Biochemist: The target is a DUF4440 domain-containing protein from Methanobrevibacter.

Target sequence: MSDVEILSKRTFGGAEKEVLDSFVEYQQALIDKNEDKLNELMADDYILTHMSGKKQTKAQFIEEVMNGTLNYFKSEIHDPNILFDDDENATFISDVTLTARVYGASGAWTIDTVMDFKKINGKWIIGKWDT

Starting minibinder sequence: SERERENLNAIIKASEKFLEELEIAIENGDSKEQKKNLMEKLTILMRLKRKYVDLDYAKRLKREGKAEEFKRVAEEHIRKLKALQ

Predicted structure:
């Protein structure tokens, strides 16, 4: 079951679709609380920055998804753009509207998403790949 | 090409959005970490068009938390990208 929607009039193919599919899997894994998939799709050294500026490690973030502190119900991906530095490095750009209950507050928030992906062993992995 | 133009426009739009947010964060005296998060997003966008910015300098300003100087670098980068339109 997928609660993730791509809201775009164009179609995506090739490497663009591969990156988009990985982002969709990531969003679905958040909704499904799929710990194994989240571990697969995120770099081990990934640092999530909360809107307040608070930083979370991959482990802390996944723990909060799994225990329901971060509880996602729907993801709407608006007009995504996937831009490549080379065959193994891409940037995902999209406005993403998340329907969620986070830290006790329910709502829908549109997040200005800029996210780095690197292709590792044939899979596009979310990370902080350029420091 | 039309794809290259669309990509350029997407980079400019996202850069303008995060630059505006950084300007507001500076004016409001927001936390150092909120400003660094915005500078991180802008640095990613600069990397995609690195010919038009001193990326190593921008990364250093980000690491040192020099948000005002970083803002000026981002403004110049956006100006150069708009000239390509």
């Amino acid at each position: 079951m997928s609660d993730v929607e791509i809201l775009s009039k164009r179609t995506f193919g090739g490497a663009e679709k591969e990156v988009l599919d990985s982002f969709v899997e990531y969003q679905q894994a958040l909704i499904d609380k799929n710990e194994d998939k989240l571990n697969e799709l995120m770099a081990d050294d990934y640092i999530l920055t909360h809107m307040s500026g608070k930083k979370q490690t991959k482990a802390q973030f996944i723990e909060e998804v799994m225990n329901g502190t971060l509880n996602y119900f729907k993801s709407e991906i608006h007009d995504p753009n996937i831009l490549f530095d080379d065959d193994e490095n891409a940037t995902f750009i999209s406005d993403v509207t998340l329907t969620a209950r986070v830290y006790g507050a329910s709502g829908a928030w549109t997040i200005d998403t800029v996210m780095d992906f690197k292709k590792i062993n044939g899979k596009w992995i979310i990370g902080k790949w350029d420091t | 090409s039309e794809r290259e133009r669309e990509n350029l426009n997407a980079i400019i739009k996202a850069s303008e959005k995060f630059l505006e947010e950084l300007e507001i964060a500076i004016e409001n005296g927001d936390s150092k970490e909120q400003k660094k998060n915005l500078m991180e997003k802008l640095t990613i966008l600069m990397r995609l068009k690195r010919k038009y910015v001193d990326l190593d300098y921008a990364k250093r300003l980000k690491r040192e938390g020099k948000a005002e100087e970083f803002k000026r670098v981002a403004e110049e980068h956006i100006r150069k990208l708009k000239a390509l339109q």

Structural biologist: Every structure and binding outcome we discuss is predicted by computation rather than measured.

Biochemist: What does the swap I44Y, in the binder's second helix, do?

Structural biologist: It is predicted to be very damaging, so the starting design remains the template, our best so far. I44 rests against the target's V114 and D116, whereas the mutant cannot be placed reliably on the target. Tyrosine is probably too bulky for that space over the strand.

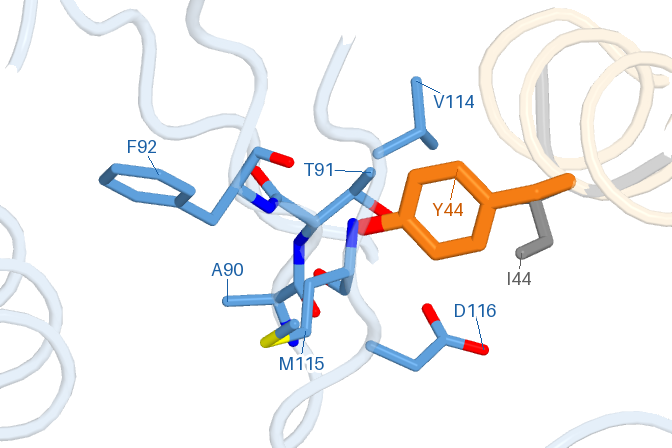
I44Y overlaid on the template's pose near target T91, V114 and D116, with the old side chain gray, the new one orange and target residues blue. In every panel, a dashed line is a polar contact in that particular model; the text goes by what most predictions agree on, which may be fewer bonds.

Biochemist: And N7M, in the first helix?

Structural biologist: Computed binding goes down sharply. The binder's N7 lies against target L83, but with methionine the binding mode becomes uncertain. Methionine would seem a natural partner for leucine, so this contact doesn't explain the loss.

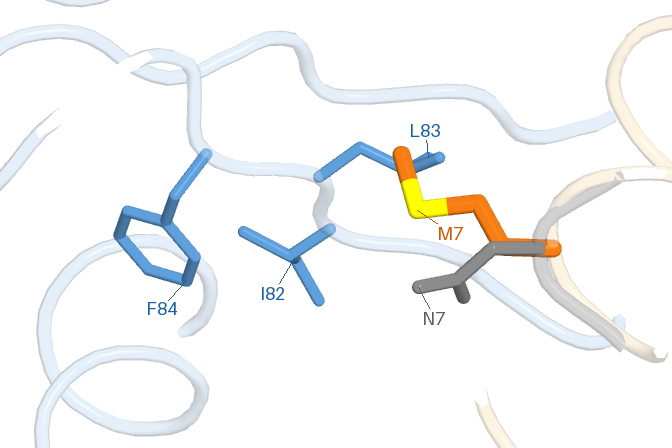
N7M overlaid on the template's pose, with target I82, L83 and F84.

Biochemist: How does R3Q, near the binder's N-terminus, fare?

Structural biologist: It comes out behind in the prediction. R3 forms a salt bridge with the target's E16, though it also sits near the target's positively charged R10. Glutamine removes attraction and repulsion alike. The bridge may matter more in this template, but the mutant's placement is too uncertain to tell.

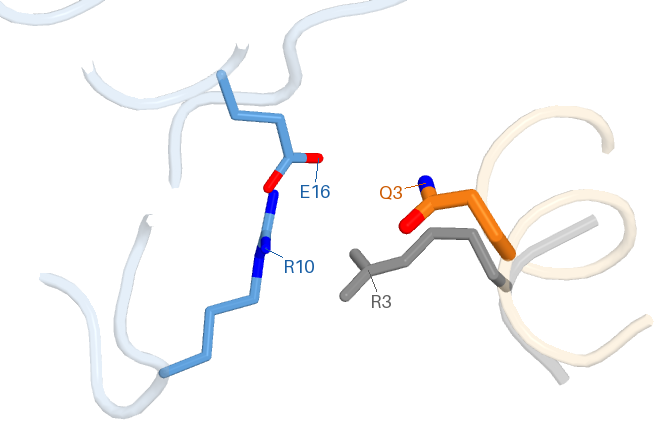
R3Q overlaid on the template's pose, with target R10 and E16.

Biochemist: What about K59H, in the third helix?

Structural biologist: That is expected to reduce affinity greatly. K59 pairs with the target's D130 and leans on T131 beside it, while the mutant finds no convincing docking arrangement. Histidine, shorter and mostly neutral, may give up an attraction that this particular template relies on.

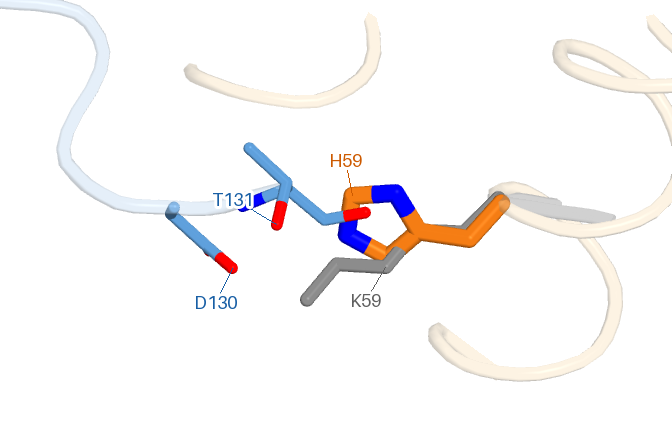
K59H overlaid on the template's pose, with target D130 and T131.

Biochemist: What happens with Q34R, in the second helix?

Structural biologist: Computed binding goes up, and this mutant becomes the template. Q34 only grazes the target's M51, S52 and G53, whereas arginine donates a hydrogen bond to the M51 backbone. Its extra reach probably turns a loose approach to this loop into a defined contact.

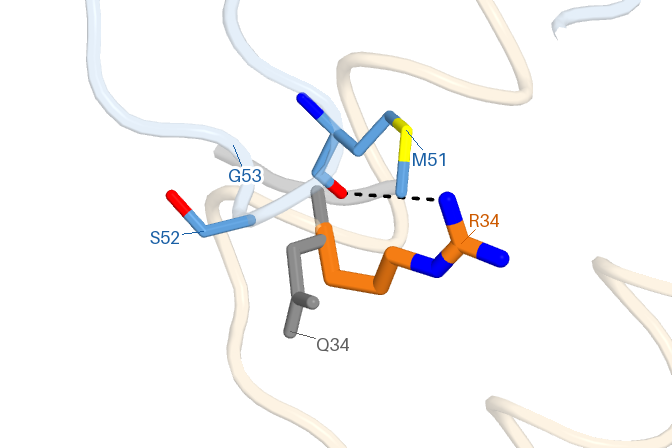
Q34R with target M51, S52 and G53.

Biochemist: And E21Q, in the first helix?

Structural biologist: It is predicted to be advantageous and joins R34 in the template. E21 puts a negative charge beside the target's D112. Glutamine, similar in size but neutral, hydrogen-bonds to that aspartate instead, and the binder's K17 gains a salt bridge with target D95. Relieving repulsion at this acidic patch is the likely benefit.

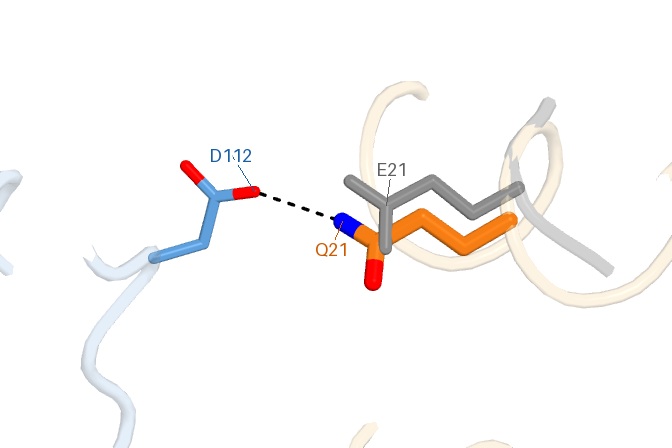
E21Q with target D112.

Biochemist: What does N37Y do in the second helix?

Structural biologist: It comes out far ahead in the prediction, so the template takes it on too. N37 lies against the target's T49; tyrosine keeps that contact and extends it across H50 and M51. The broad ring presumably covers surface that asparagine is too small to reach.

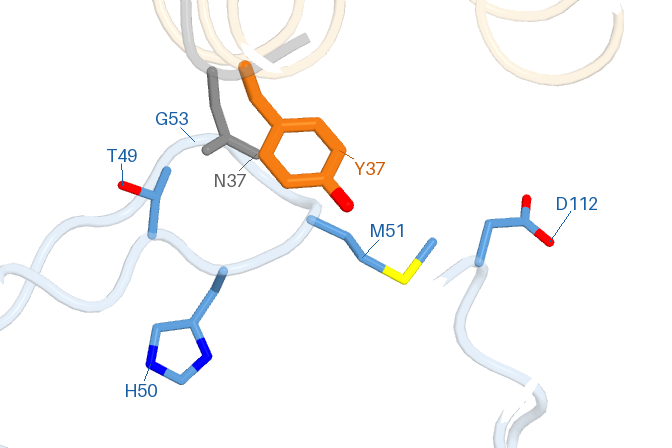
N37Y with target T49, H50, M51, G53 and D112.

Biochemist: How about K59Y, back in the third helix?

Structural biologist: It is predicted to be tolerated, without a gain, so the template keeps lysine. The salt bridge to target D130 disappears, and tyrosine makes no lasting contact. Given the earlier histidine result, the improved interface may depend less on this position, although the swaps differ as well as the templates.

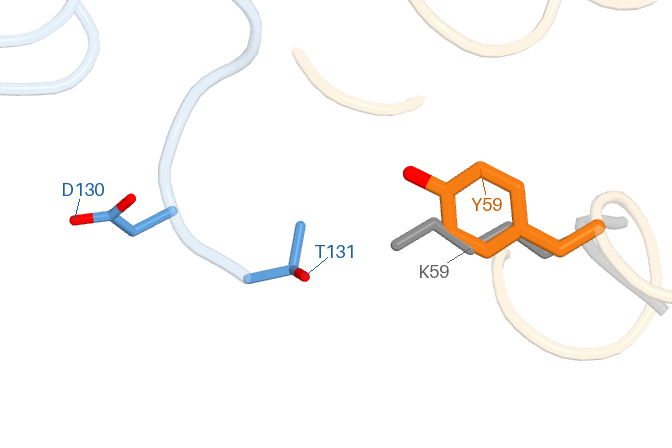
K59Y with target D130 and T131.

Biochemist: And R3N, in the first helix?

Structural biologist: Computed binding is about level, and R3 stays. In this template, arginine still sits near the target's R10 but no longer bridges to E16, which asparagine merely brushes. With no bridge left to lose, removing the charge may cost less than it does in R3Q.

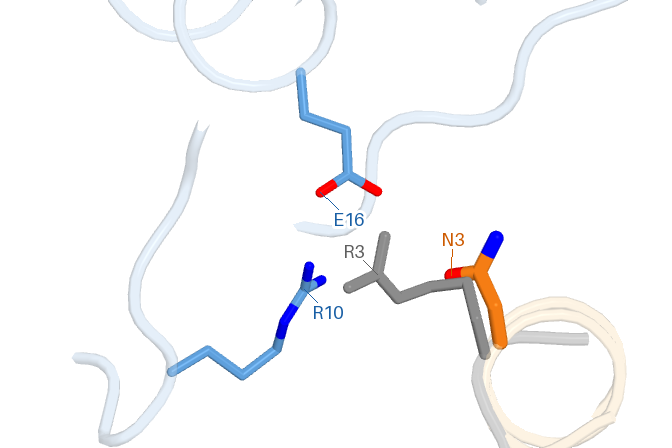
R3N with target R10 and E16.

Biochemist: Further along that helix, what about K17Y?

Structural biologist: A large drop in affinity is expected. K17 forms salt bridges with the target's D95 and D112. Tyrosine just rests against D112, and the binder's Q21 loses its hydrogen bond to that residue too. A neutral ring seems a poor substitute for a positive charge among these carboxylates.

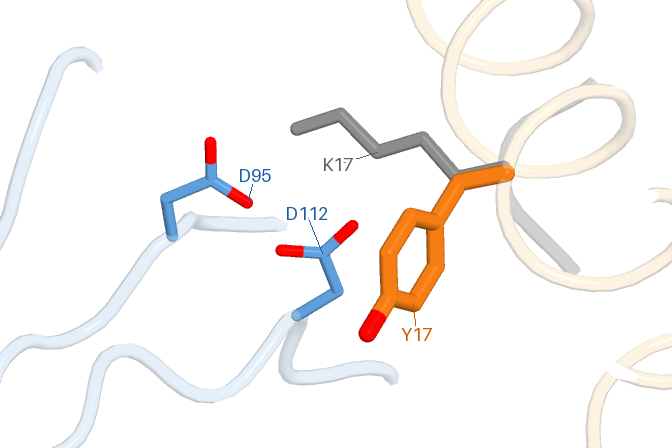
K17Y with target D95 and D112.

Biochemist: How does A10Y, in the same helix, compare?

Structural biologist: It falls behind the template in the prediction. Alanine and tyrosine both touch the target's N81. In the mutant, binder N7 gains a hydrogen bond to N81, but binder L45 loses contact with target V114. The larger side chain may shift the binder enough to loosen hydrophobic packing elsewhere.

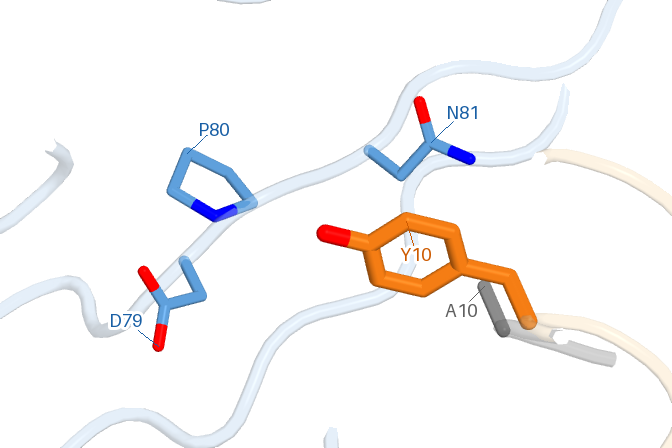
A10Y with target D79, P80 and N81.

Biochemist: What comes of T43I, in the second helix?

Structural biologist: The prediction hardly moves, so the template stands. Neither threonine nor isoleucine engages the target consistently. The salt bridge from binder E40 to target K128 is lost, which suggests it is dispensable here.

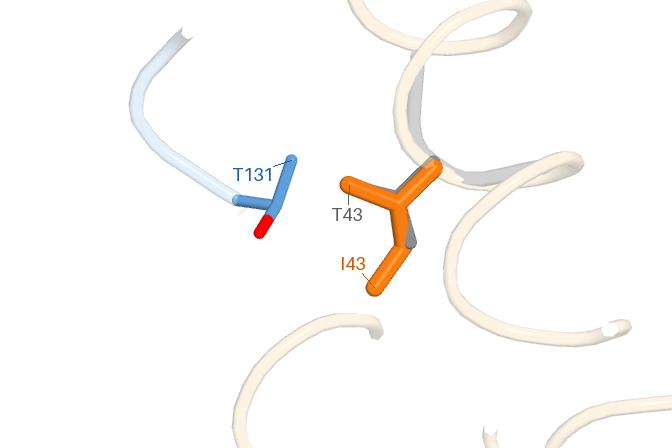
T43I with target T131.

Biochemist: And R50K, in the loop after that helix?

Structural biologist: It is predicted to be tolerated, but isn't carried forward. R50 has salt bridges to the target's D85 and D130, while lysine holds no persistent contact despite its matching charge. The contacts don't explain why that costs so little.

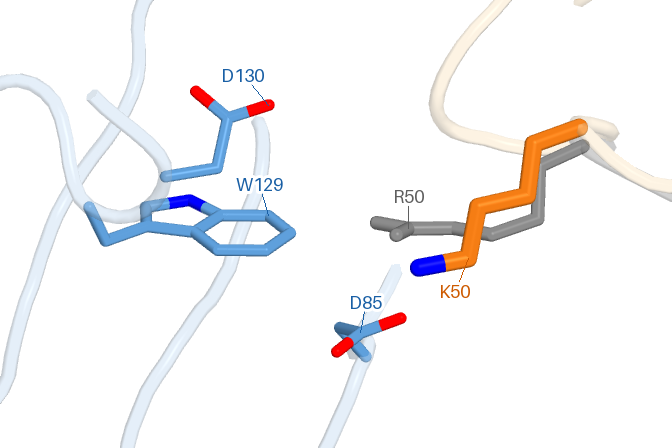
R50K with target D85, W129 and D130.

Biochemist: What does K59R do in the third helix?

Structural biologist: Expected affinity is essentially unchanged, and lysine stays. Arginine only skims the target's T131 and doesn't reproduce lysine's bridge to D130. Again, this template appears able to spare that bridge.

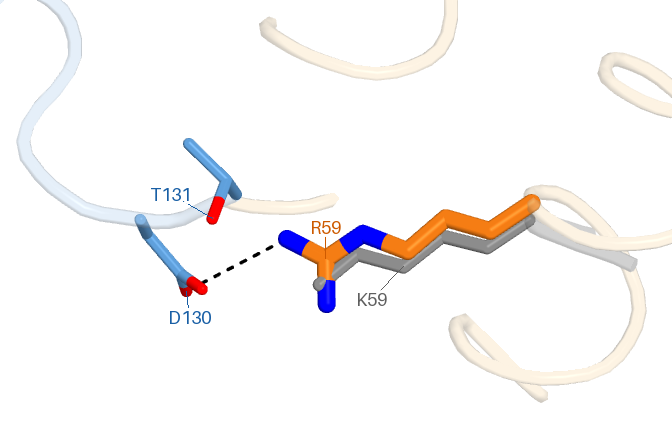
K59R with target D130 and T131.

Biochemist: How about R47Y, in the second helix?

Structural biologist: Computed binding falls steeply. R47 hydrogen-bonds to the target's T91, forms a salt bridge with D116 and lies against W129 and D130. The mutant has no dependable bound arrangement. Tyrosine probably cannot match arginine's combination of charge, flexible reach and hydrogen bonding.

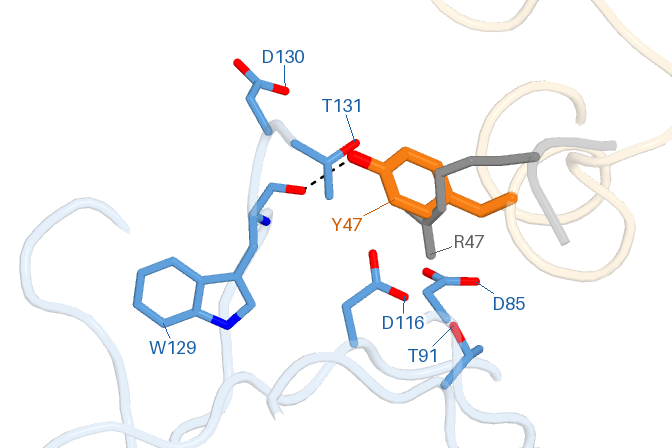
R47Y with target T91, D116, W129 and D130.

Biochemist: And F18K, in the first helix?

Structural biologist: That swap is predicted to be severely damaging. F18 sits on the target's D112 and V114, and with lysine the binder's position is unresolved. A positive charge might look attractive near aspartate, but this spot seems to need the ring's nonpolar surface against the valine.

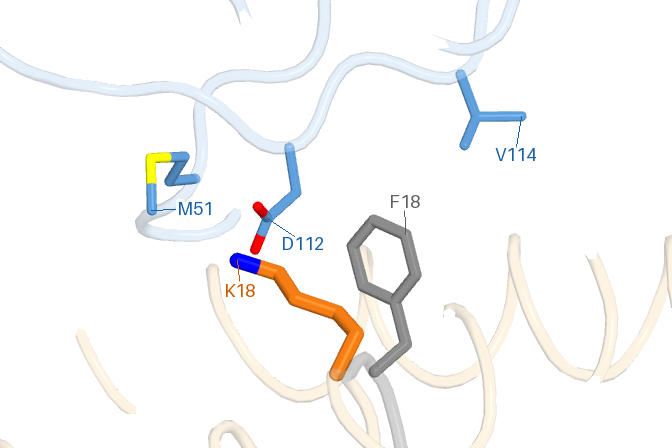
F18K overlaid on the template's pose, with target M51, D112 and V114.

Biochemist: What happens with T43N, in the second helix?

Structural biologist: It comes out even in the prediction, leaving the template as it is. Like threonine, asparagine makes no stable target contact. That probably explains why polar and hydrophobic replacements fare alike here.

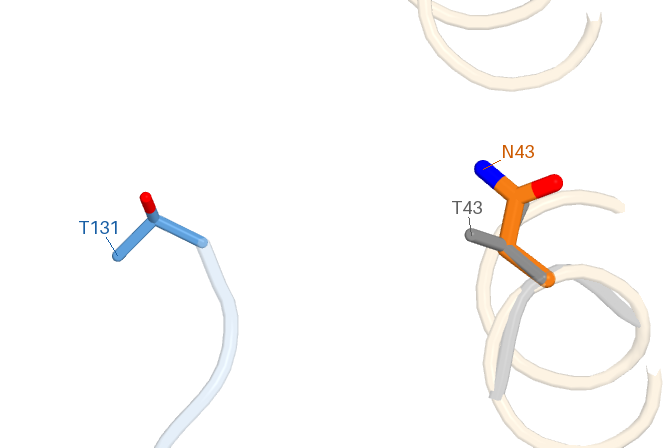
T43N with target T131.

Biochemist: And K59T, in the third helix?

Structural biologist: Computed binding holds steady, and the swap isn't kept. Threonine gives up the bridge to target D130 and finds no regular partner. As with tyrosine and arginine, the rest of this template's interface seems sufficient.

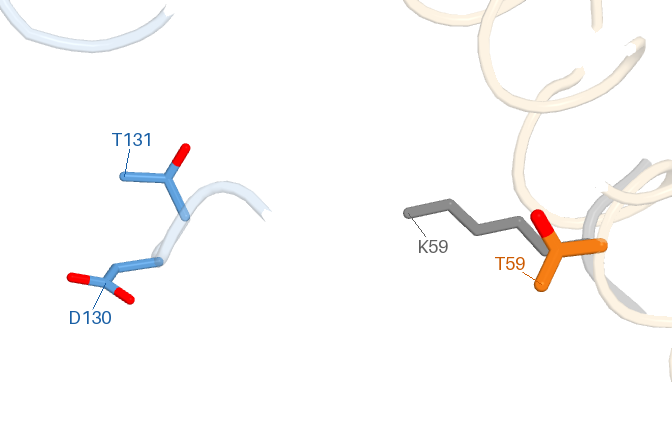
K59T with target D130 and T131.

Biochemist: Which design is best overall?

Structural biologist: The one carrying Q34R, E21Q and N37Y. It comes out far ahead of the start in the prediction, with a confidently modelled interface.

Its sequence is: SERERENLNAIIKASEKFLEQLEIAIENGDSKERKKYLMEKLTILMRLKRKYVDLDYAKRLKREGKAEEFKRVAEEHIRKLKALQ

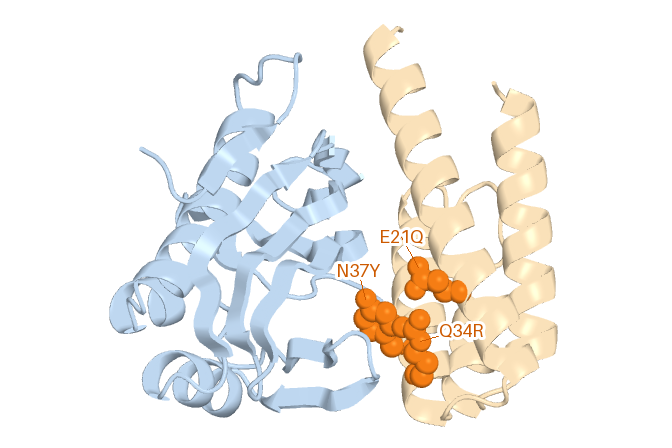
The whole final complex, with the target pale blue, the binder pale orange and the side chains changed by E21Q, Q34R and N37Y as orange spheres.

Biochemist: So what does this target want from a binder?

Structural biologist: The predictions favor hydrophobic packing on the target's V114, with phenylalanine at binder position 18, isoleucine at 44 and probably leucine at 45. The target's acidic D95 and D112 suit a positive side chain at 17 and a neutral hydrogen-bond donor at 21, while its T91 and D116 suit arginine at 47. Along target T49 to M51, the preference is for an aromatic ring at 37 and a long donor at 34 that reaches the backbone.

They also favor keeping asparagine at 7 and a small residue at 10. Position 43 accepts the swaps tried, as do 3, 50 and 59 in the improved template, though R3Q and K59H are predicted to damage the starting design. They argue against a negative charge at 21, lysine at 18, extra bulk at 10 or 44, and trading the positive charge at 17 or 47 for an aromatic ring.